Interviewer: The target is a BTB domain-containing protein from Poaceae: MKEGKEDMKPEVFKALLRFAYTGLLPETRKDQDVTCQHLLVAADRYGMRRLKLICEEKLCECINVGSAAIVLALAEQHRCEGLKKACFDFLAAPANLRAVVATEGFQHLSRSCPSLMAEVITMSLGIS

The starting nanobody, numbered sequentially like the target, is: QVQLVESGGGLVQPGGSLRLSCAASGSISSFLIIGWYRQAPGEQRESVASMFMNGNTIYADSVKGRFTISRDNAKNTVALQMNSLKPEDTAVYYCHAGDADGRYVYHYWGQGTQVTVSS

Folding the sequences together gives this model.
Amino acid sequence: MKEGKEDMKPEVFKALLRFAYTGLLPETRKDQDVTCQHLLVAADRYGMRRLKLICEEKLCECINVGSAAIVLALAEQHRCEGLKKACFDFLAAPANLRAVVATEGFQHLSRSCPSLMAEVITMSLGIS
Amino acid sequence: QVQLVESGGGLVQPGGSLRLSCAASGSISSFLIIGWYRQAPGEQRESVASMFMNGNTIYADSVKGRFTISRDNAKNTVALQMNSLKPEDTAVYYCHAGDADGRYVYHYWGQGTQVTVSS
Repeated sequence: MKEGKEDMKPEVFKALLRFAYTGLLPETRKDQDVTCQHLLVAADRYGMRRLKLICEEKLCECINVGSAAIVLALAEQHRCEGLKKACFDFLAAPANLRAVVATEGFQHLSRSCPSLMAEVITMSLGIS
Repeated sequence: QVQLVESGGGLVQPGGSLRLSCAASGSISSFLIIGWYRQAPGEQRESVASMFMNGNTIYADSVKGRFTISRDNAKNTVALQMNSLKPEDTAVYYCHAGDADGRYVYHYWGQGTQVTVSS
């Protein structure tokens, strides 16, 4: 239990435990997309399929310029097809595409998920 | 209107090298993406190498390790260094630039330059 390298953030850990015991997540969600990202990773790691789908849904609702590349990388890494589609729907808007390409998250994406770069060209620029 | 002009194509033996260059009339650093596509007779056009405005590059699997894309903002050019050329690399190579404003995506293409790799 305590052998983990980096312990889970307290708010993520509490949400995971609450869901495990009650089947519920807190309803008061504002802009806690980073917590939801960590919760998605934890849910996938521990095989909590219903929680994973809930996290995917919540992340779809809060995709923005600052998060799009990060969320796209997570969706690819954790095989979240609906979330991946939502990211590409966001990138289909030319202003969003240009803004996201300028972010540090996009720079990281090109190193961690090179195959996604080809998909960005195909899906968002409309060119094969 | 953006103009792209390729140069550097030619005939070369297998294993040889060529360097393609593309001169742009607009600021090359402001395009969302710039790069090279190729099309062989009877084939669909395919991406070869591209560079996003942030400098990140992507290559087709078939050319990784052999081709290198680079840009020169001072000369307003993008280049494709092609090493260890194979007959399969024979194609017309096109310079491509992509940009986006608040509403539209724009694509610009050069006229193409022939690369032939033959014994």

Designer: Every effect reflects how a structure prediction model rates the interface, so structures and outcomes alike are computed, not measured.

Interviewer: The first design is Ser30His/Tyr104Leu. In the binder's CDR1, Ser30 makes a backbone hydrogen bond to target Arg98, while Tyr104 in CDR3 grazes target Pro94. What happens?

Designer: It scores below the start. Both contacts survive, but binder Tyr37 and Asn56 lose their packing against target Ser128 and Gln107, respectively. Nothing at the replaced positions explains the drop.

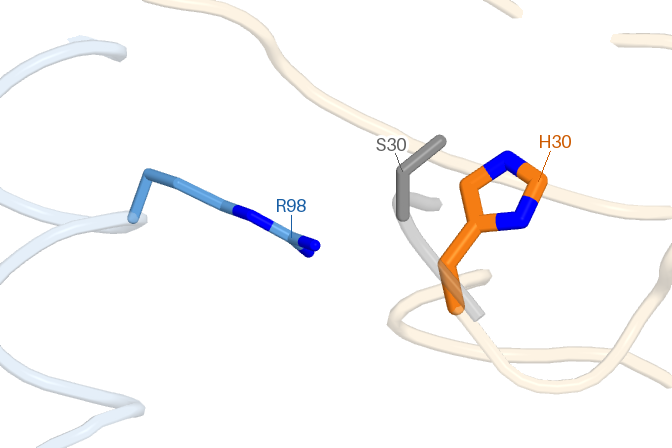
Ser30His beside Arg98, with the old side chain gray, the new orange and target residues blue. The close-ups each come from a single predicted structure, whose polar contacts are dashed; the text follows the consensus of the predictions, so the two can differ.

Interviewer: What about Ile58Phe/Asp99Ser? Ile58 in CDR2 rests on target Met117 and Ala118, and Asp99 in CDR3 forms a salt bridge with target Arg98.

Designer: It is far less likely to bind, by the model, which cannot place it confidently. A bulky ring may crowd the target helix, and serine cannot supply the bridge's negative charge.

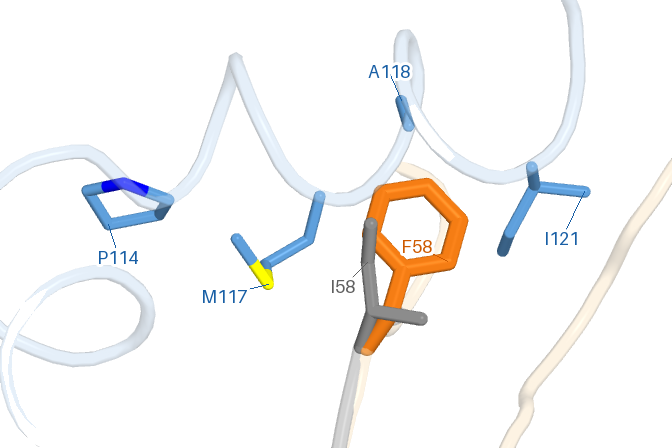
Ile58Phe overlaid on the earlier pose, near target Met117 and Ala118.

Interviewer: And Ile58Thr/Asp99Thr, at those same two contacts?

Designer: The predicted effect is strongly negative, with no reliable pose. Threonine offers less hydrophobic surface at 58 and no charge at 99; either could matter.

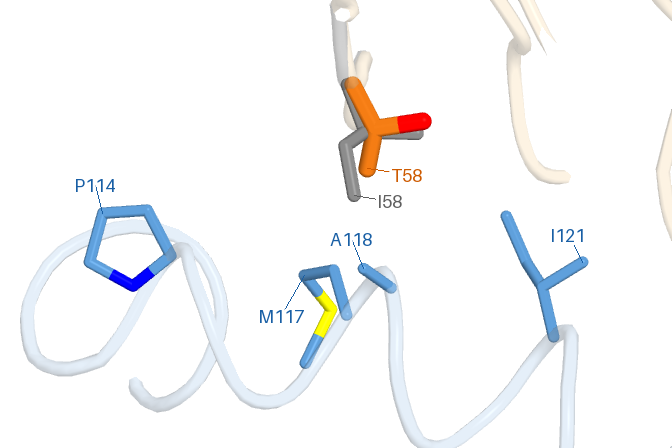
Ile58Thr overlaid on the earlier pose, near target Met117 and Ala118.

Interviewer: In Phe31Tyr/His107Leu, Phe31 has no steady contact. His107 in CDR3 lies against target Leu125 and Ile127 and hydrogen-bonds to the Leu125 backbone.

Designer: This is a much poorer predicted binder, and its placement is uncertain. Leucine's side chain cannot hydrogen-bond, a plausible cost, though the tyrosine may contribute.

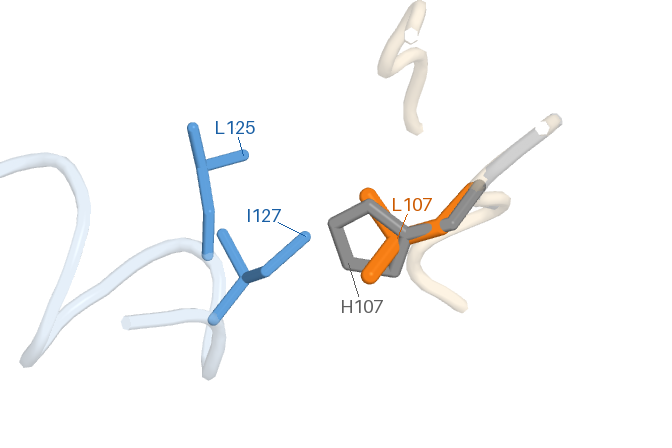
His107Leu overlaid on the earlier pose, beside target Leu125 and Ile127.

Interviewer: Asp99Asn/Arg103Glu changes the bridge to target Arg98 and a CDR3 arginine that brushes target Pro94. How does it fare?

Designer: It scores below the start, without a trustworthy pose. Asparagine keeps aspartate's shape but not its charge. That suggests the charge helps, although each replacement at 99 comes with a second change.

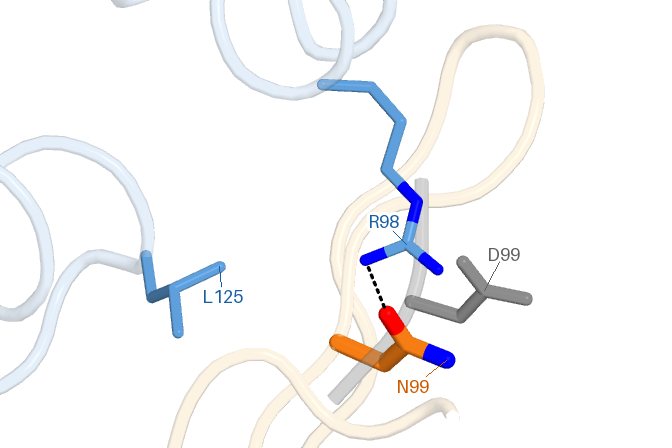
Asp99Asn with target Arg98 and Leu125.

Interviewer: What does Ile33Ala do alone? That CDR1 isoleucine sits against target Ile121 and Leu125.

Designer: The model rates it less likely to bind and settles on no firm pose. A lone methyl group probably leaves this hydrophobic patch poorly covered.

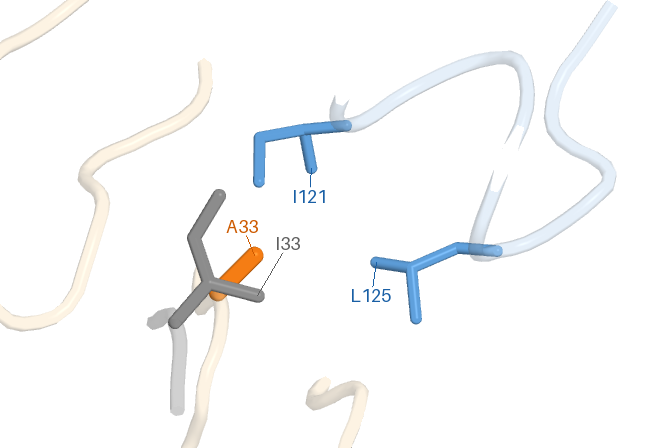
Ile33Ala facing target Ile121 and Leu125.

Interviewer: Next is Met53Tyr/Tyr104Lys. Met53 in CDR2 contacts target Arg98 and Val101, and Tyr104 skims target Pro94.

Designer: The predicted effect is positive, making this the running best. Tyr53 keeps both contacts and adds a hydrogen bond to the Arg98 backbone, while Lys104 remains peripheral. Binder Ser30 loses its bond to Arg98, and binder Leu32 and Tyr37 lose some packing. A ring that both packs and hydrogen-bonds is the likelier source of the gain, but it isn't isolated.

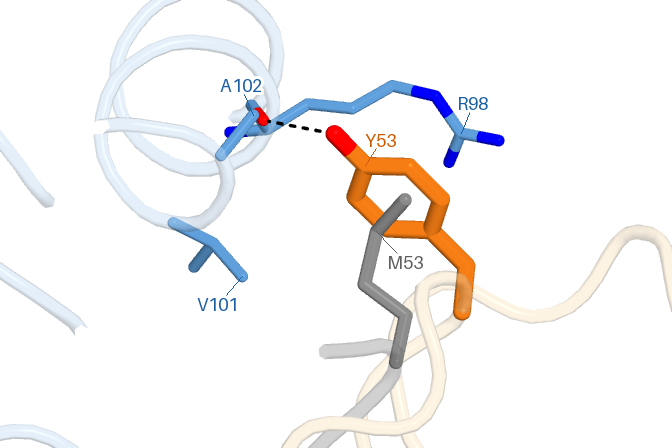
Met53Tyr beside target Arg98, Val101 and Ala102.

Interviewer: On that background comes Ile33Val/Ala100Met. Ile33 covers target Ile121 and Leu125, and Ala100 in CDR3 meets target Pro94.

Designer: It scores far below the running best. Met100 reaches target Pro94, Leu97 and Leu125, but Val33 hardly meets its partners, and binder Val105 leaves Pro94. Despite new contacts elsewhere, shortening 33 may open a gap, or methionine may disturb CDR3.

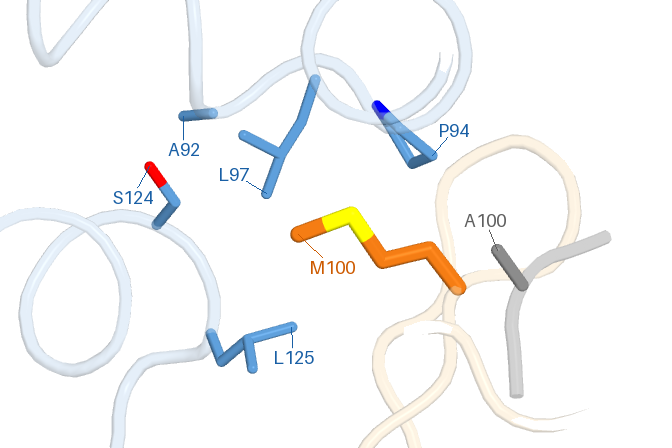
Ala100Met among target Pro94, Leu97 and Leu125.

Interviewer: How about Ile33Leu/Tyr53Asp? Ile33 has the same partners, and Tyr53 bonds to target Arg98 while leaning on it and Val101.

Designer: Binding becomes much less likely, by the model, and no dependable pose emerges. Aspartate might seem suited to an arginine, but it gives up the ring's reach and packing. Leucine's different branching could also fit poorly.

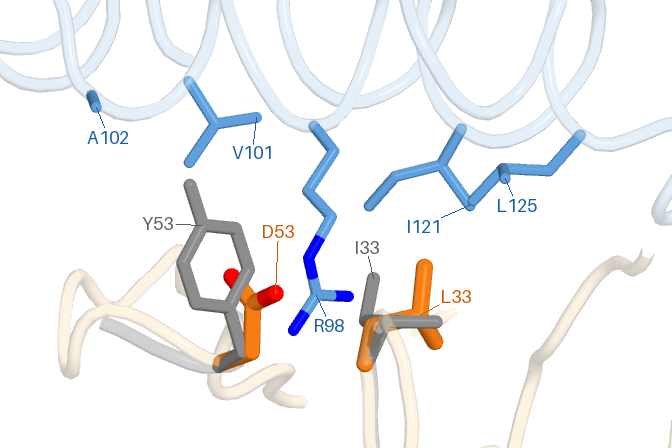
Tyr53Asp and Ile33Leu overlaid on the earlier pose, near target Arg98, Val101, Ile121 and Leu125.

Interviewer: Take Asn54Glu/Arg103Asn. Asn54 in CDR2 hydrogen-bonds to the backbone of target Val101; Arg103 only brushes target Pro94.

Designer: The predicted effect is large and negative. Glu54 touches Val101 without the bond, and Asn103 stays marginal. Asparagine can donate a hydrogen bond to a backbone carbonyl and glutamate cannot, which may outweigh a regained salt bridge from binder Asp99 to target Arg98.

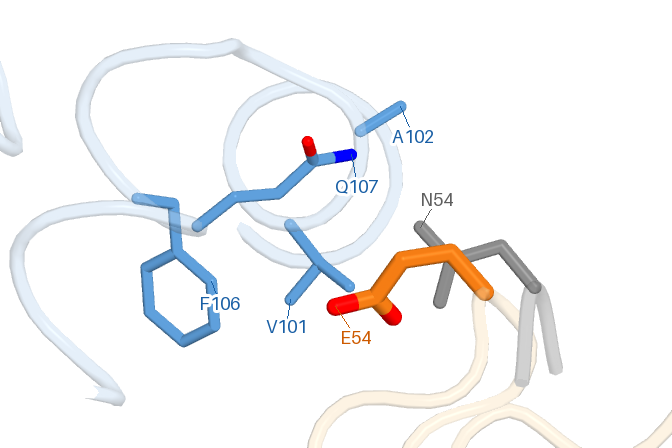
Asn54Glu near target Val101, Ala102, Phe106 and Gln107.

Interviewer: And Ala100Met/Lys104Met? Ala100 rests on target Pro94, which Lys104 just grazes.

Designer: That gives a far poorer predicted binder. Met100 contacts target Pro94 and Arg98, while Met104 remains at the edge. The contacts don't explain the loss, though both designs with Met100 fare badly, hinting that a small residue suits this spot.

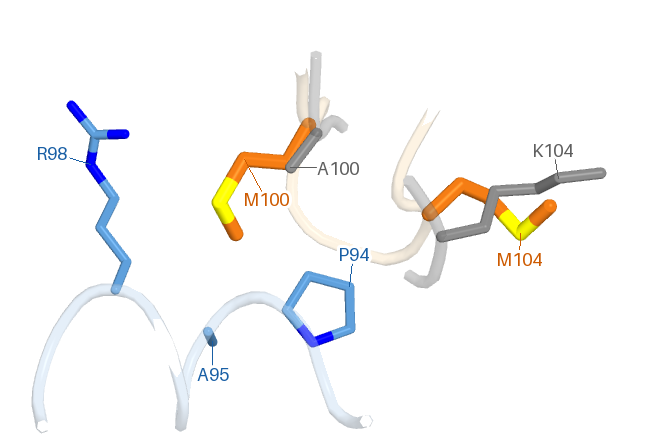
Ala100Met and Lys104Met near target Pro94, Ala95 and Arg98.

Interviewer: Tyr53Lys/Ile58Glu replaces the ring on target Arg98 and Val101, and the isoleucine now touching target Met117 and Ile121. The result?

Designer: It scores well below the running best, with no convincing placement. Lysine would put positive charge near an arginine, and glutamate negative charge against hydrophobic side chains. Both are plausibly costly.

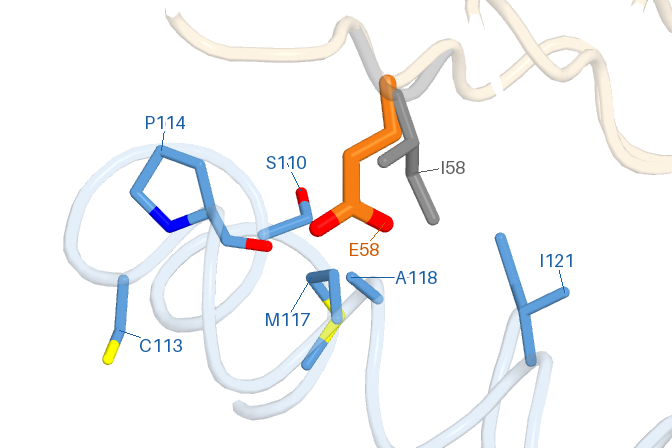
Ile58Glu overlaid on the earlier pose, near target Met117, Ala118 and Ile121.

Interviewer: What about Asn56Val? This CDR2 asparagine hydrogen-bonds to target Ser110.

Designer: It is more likely to bind, by the model, and becomes the running best. Val56 gives up the bond and nestles against target Val101, Phe106 and Gln107. Binder Phe52 gains target Leu97, and framework Lys64 bonds to the backbone of target Arg111. A compact branched side chain seems to suit this partly hydrophobic surface.

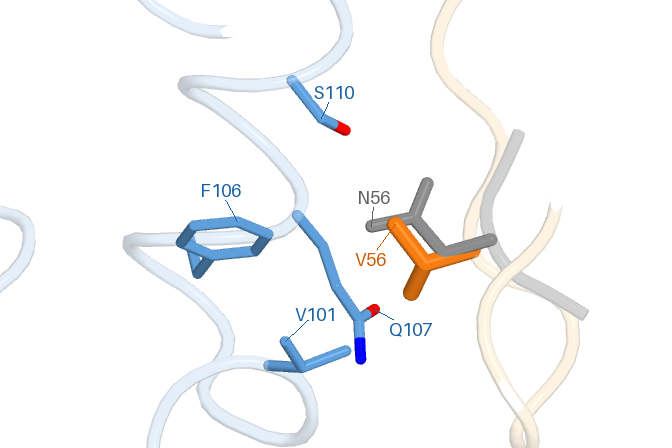
Asn56Val among target Val101, Phe106, Gln107 and Ser110.

Interviewer: With Val56 carried forward, Arg103Gly removes a side chain that skims target Pro94. Does that matter?

Designer: The predicted effect is about neutral, so the running best keeps Arg103. Glycine also makes only glancing contact, suggesting this side chain contributes little.

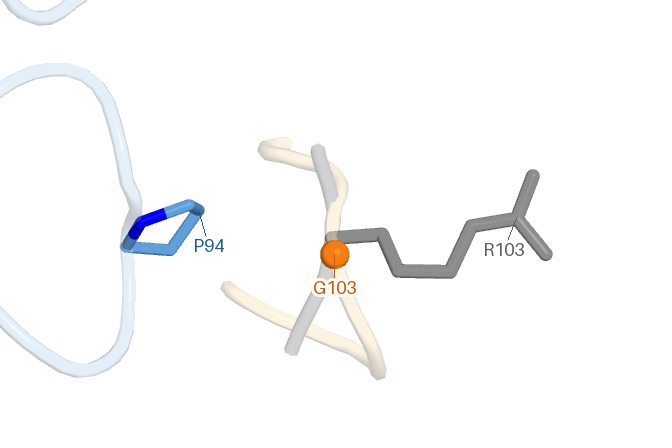
Arg103Gly near target Pro94.

Interviewer: Now Val56Tyr/Ile58Leu. Val56 touches target Val101, Phe106 and Gln107, and Ile58 touches target Met117 and Ile121.

Designer: By the model, it is much less likely to bind. Leu58 keeps its partners. Tyr56 hydrogen-bonds to Gln107 but loses Val101, and the new contacts of binder Phe52 and Lys64 vanish. The large ring may shift CDR2, although leucine could share the blame.

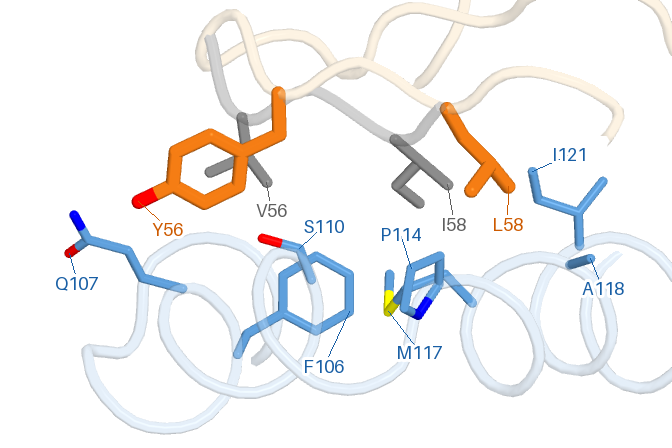
Val56Tyr and Ile58Leu near target Phe106, Gln107, Met117 and Ile121.

Interviewer: What of Tyr53Trp/Ile58Val? Tyr53 lies along target Arg98 and bonds to its backbone; Ile58 meets target Met117 and Ile121.

Designer: It is a poorer predicted binder. Both new residues preserve those contacts, so the cause is unclear, perhaps a subtle mismatch in shape.

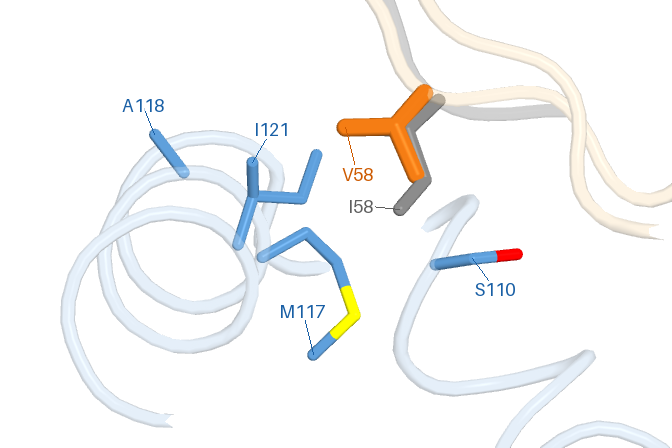
Ile58Val near target Ser110, Met117, Ala118 and Ile121.

Interviewer: Phe52Tyr adds a hydroxyl to a CDR2 ring set against target Leu97, Val101 and Phe106. What follows?

Designer: The predicted effect is sharply negative. Tyr52 keeps Val101 and Phe106 but loses Leu97. Binder Ile33, Val56 and Lys64 each lose a contact, though Leu32 and Asp99 each gain one. The hydroxyl probably sits badly in this hydrophobic site and nudges the interface.

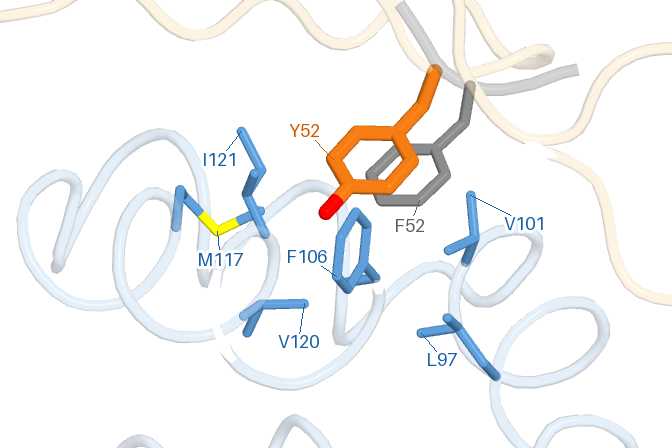
Phe52Tyr among target Leu97, Val101, Phe106, Met117, Val120 and Ile121.

Interviewer: And Ser50Val/Val56Thr? Ser50 in CDR2 scarcely reaches target Ile121, while Val56 rests on target Val101, Phe106 and Gln107.

Designer: It scores above the running best and takes its place. Val50 packs against Ile121, as does framework Tyr37. Thr56 keeps valine's shape but touches the target only lightly, and binder Phe52 loses target Leu97. Better covering of Ile121 is the likely reason, though the two replacements aren't separated.

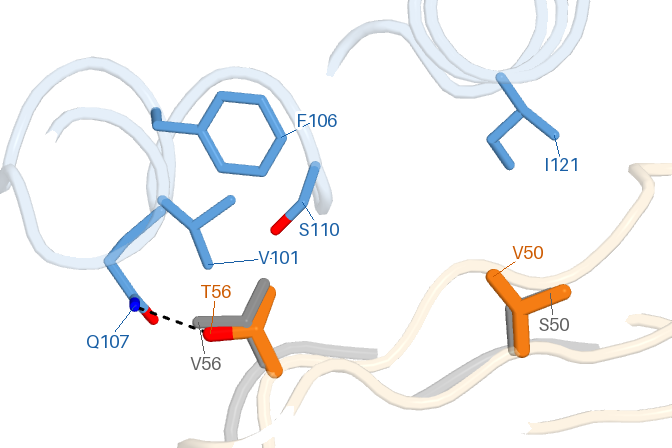
Val56Thr and Ser50Val near target Val101, Phe106, Gln107, Ser110 and Ile121.

Interviewer: Which design is best overall?

Designer: That one, carrying Ser50Val/Met53Tyr/Asn56Thr/Tyr104Lys relative to the start. It is a far better predicted binder, with a confidently modelled interface: QVQLVESGGGLVQPGGSLRLSCAASGSISSFLIIGWYRQAPGEQRESVAVMFYNGTTIYADSVKGRFTISRDNAKNTVALQMNSLKPEDTAVYYCHAGDADGRKVYHYWGQGTQVTVSS

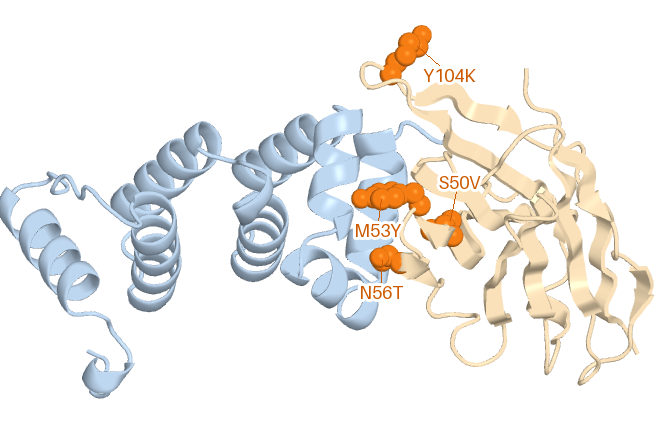
The final complex, with the target pale blue, the binder pale orange and changed side chains as orange spheres.

Interviewer: What does this target want from a binder?

Designer: The predictions favor closely fitted hydrophobic side chains along its helices: binder Phe52 on target Val101 and Phe106, Ile33 on Leu125, Val50 and Tyr37 on Ile121, and Ile58 on Met117. Binder His96, His107 and Trp109 cover target Ile127.

They also favor hydrogen bonds to the target backbone, from binder Tyr53 to Arg98, His107 to Leu125 and Lys64 to Arg111. Position 56 does best with compact valine or threonine, while 103 can lose its side chain. Binder Asn54 and Asp99 seem worth keeping, though neither holds a steady contact in the final complex.

The clearest things to avoid are a hydroxyl on the ring at 52 and alanine at 33. Paired replacements argue, less firmly, against charge at 53, 54 or 58, bulk at 56 or 100, and any departure from isoleucine at 58.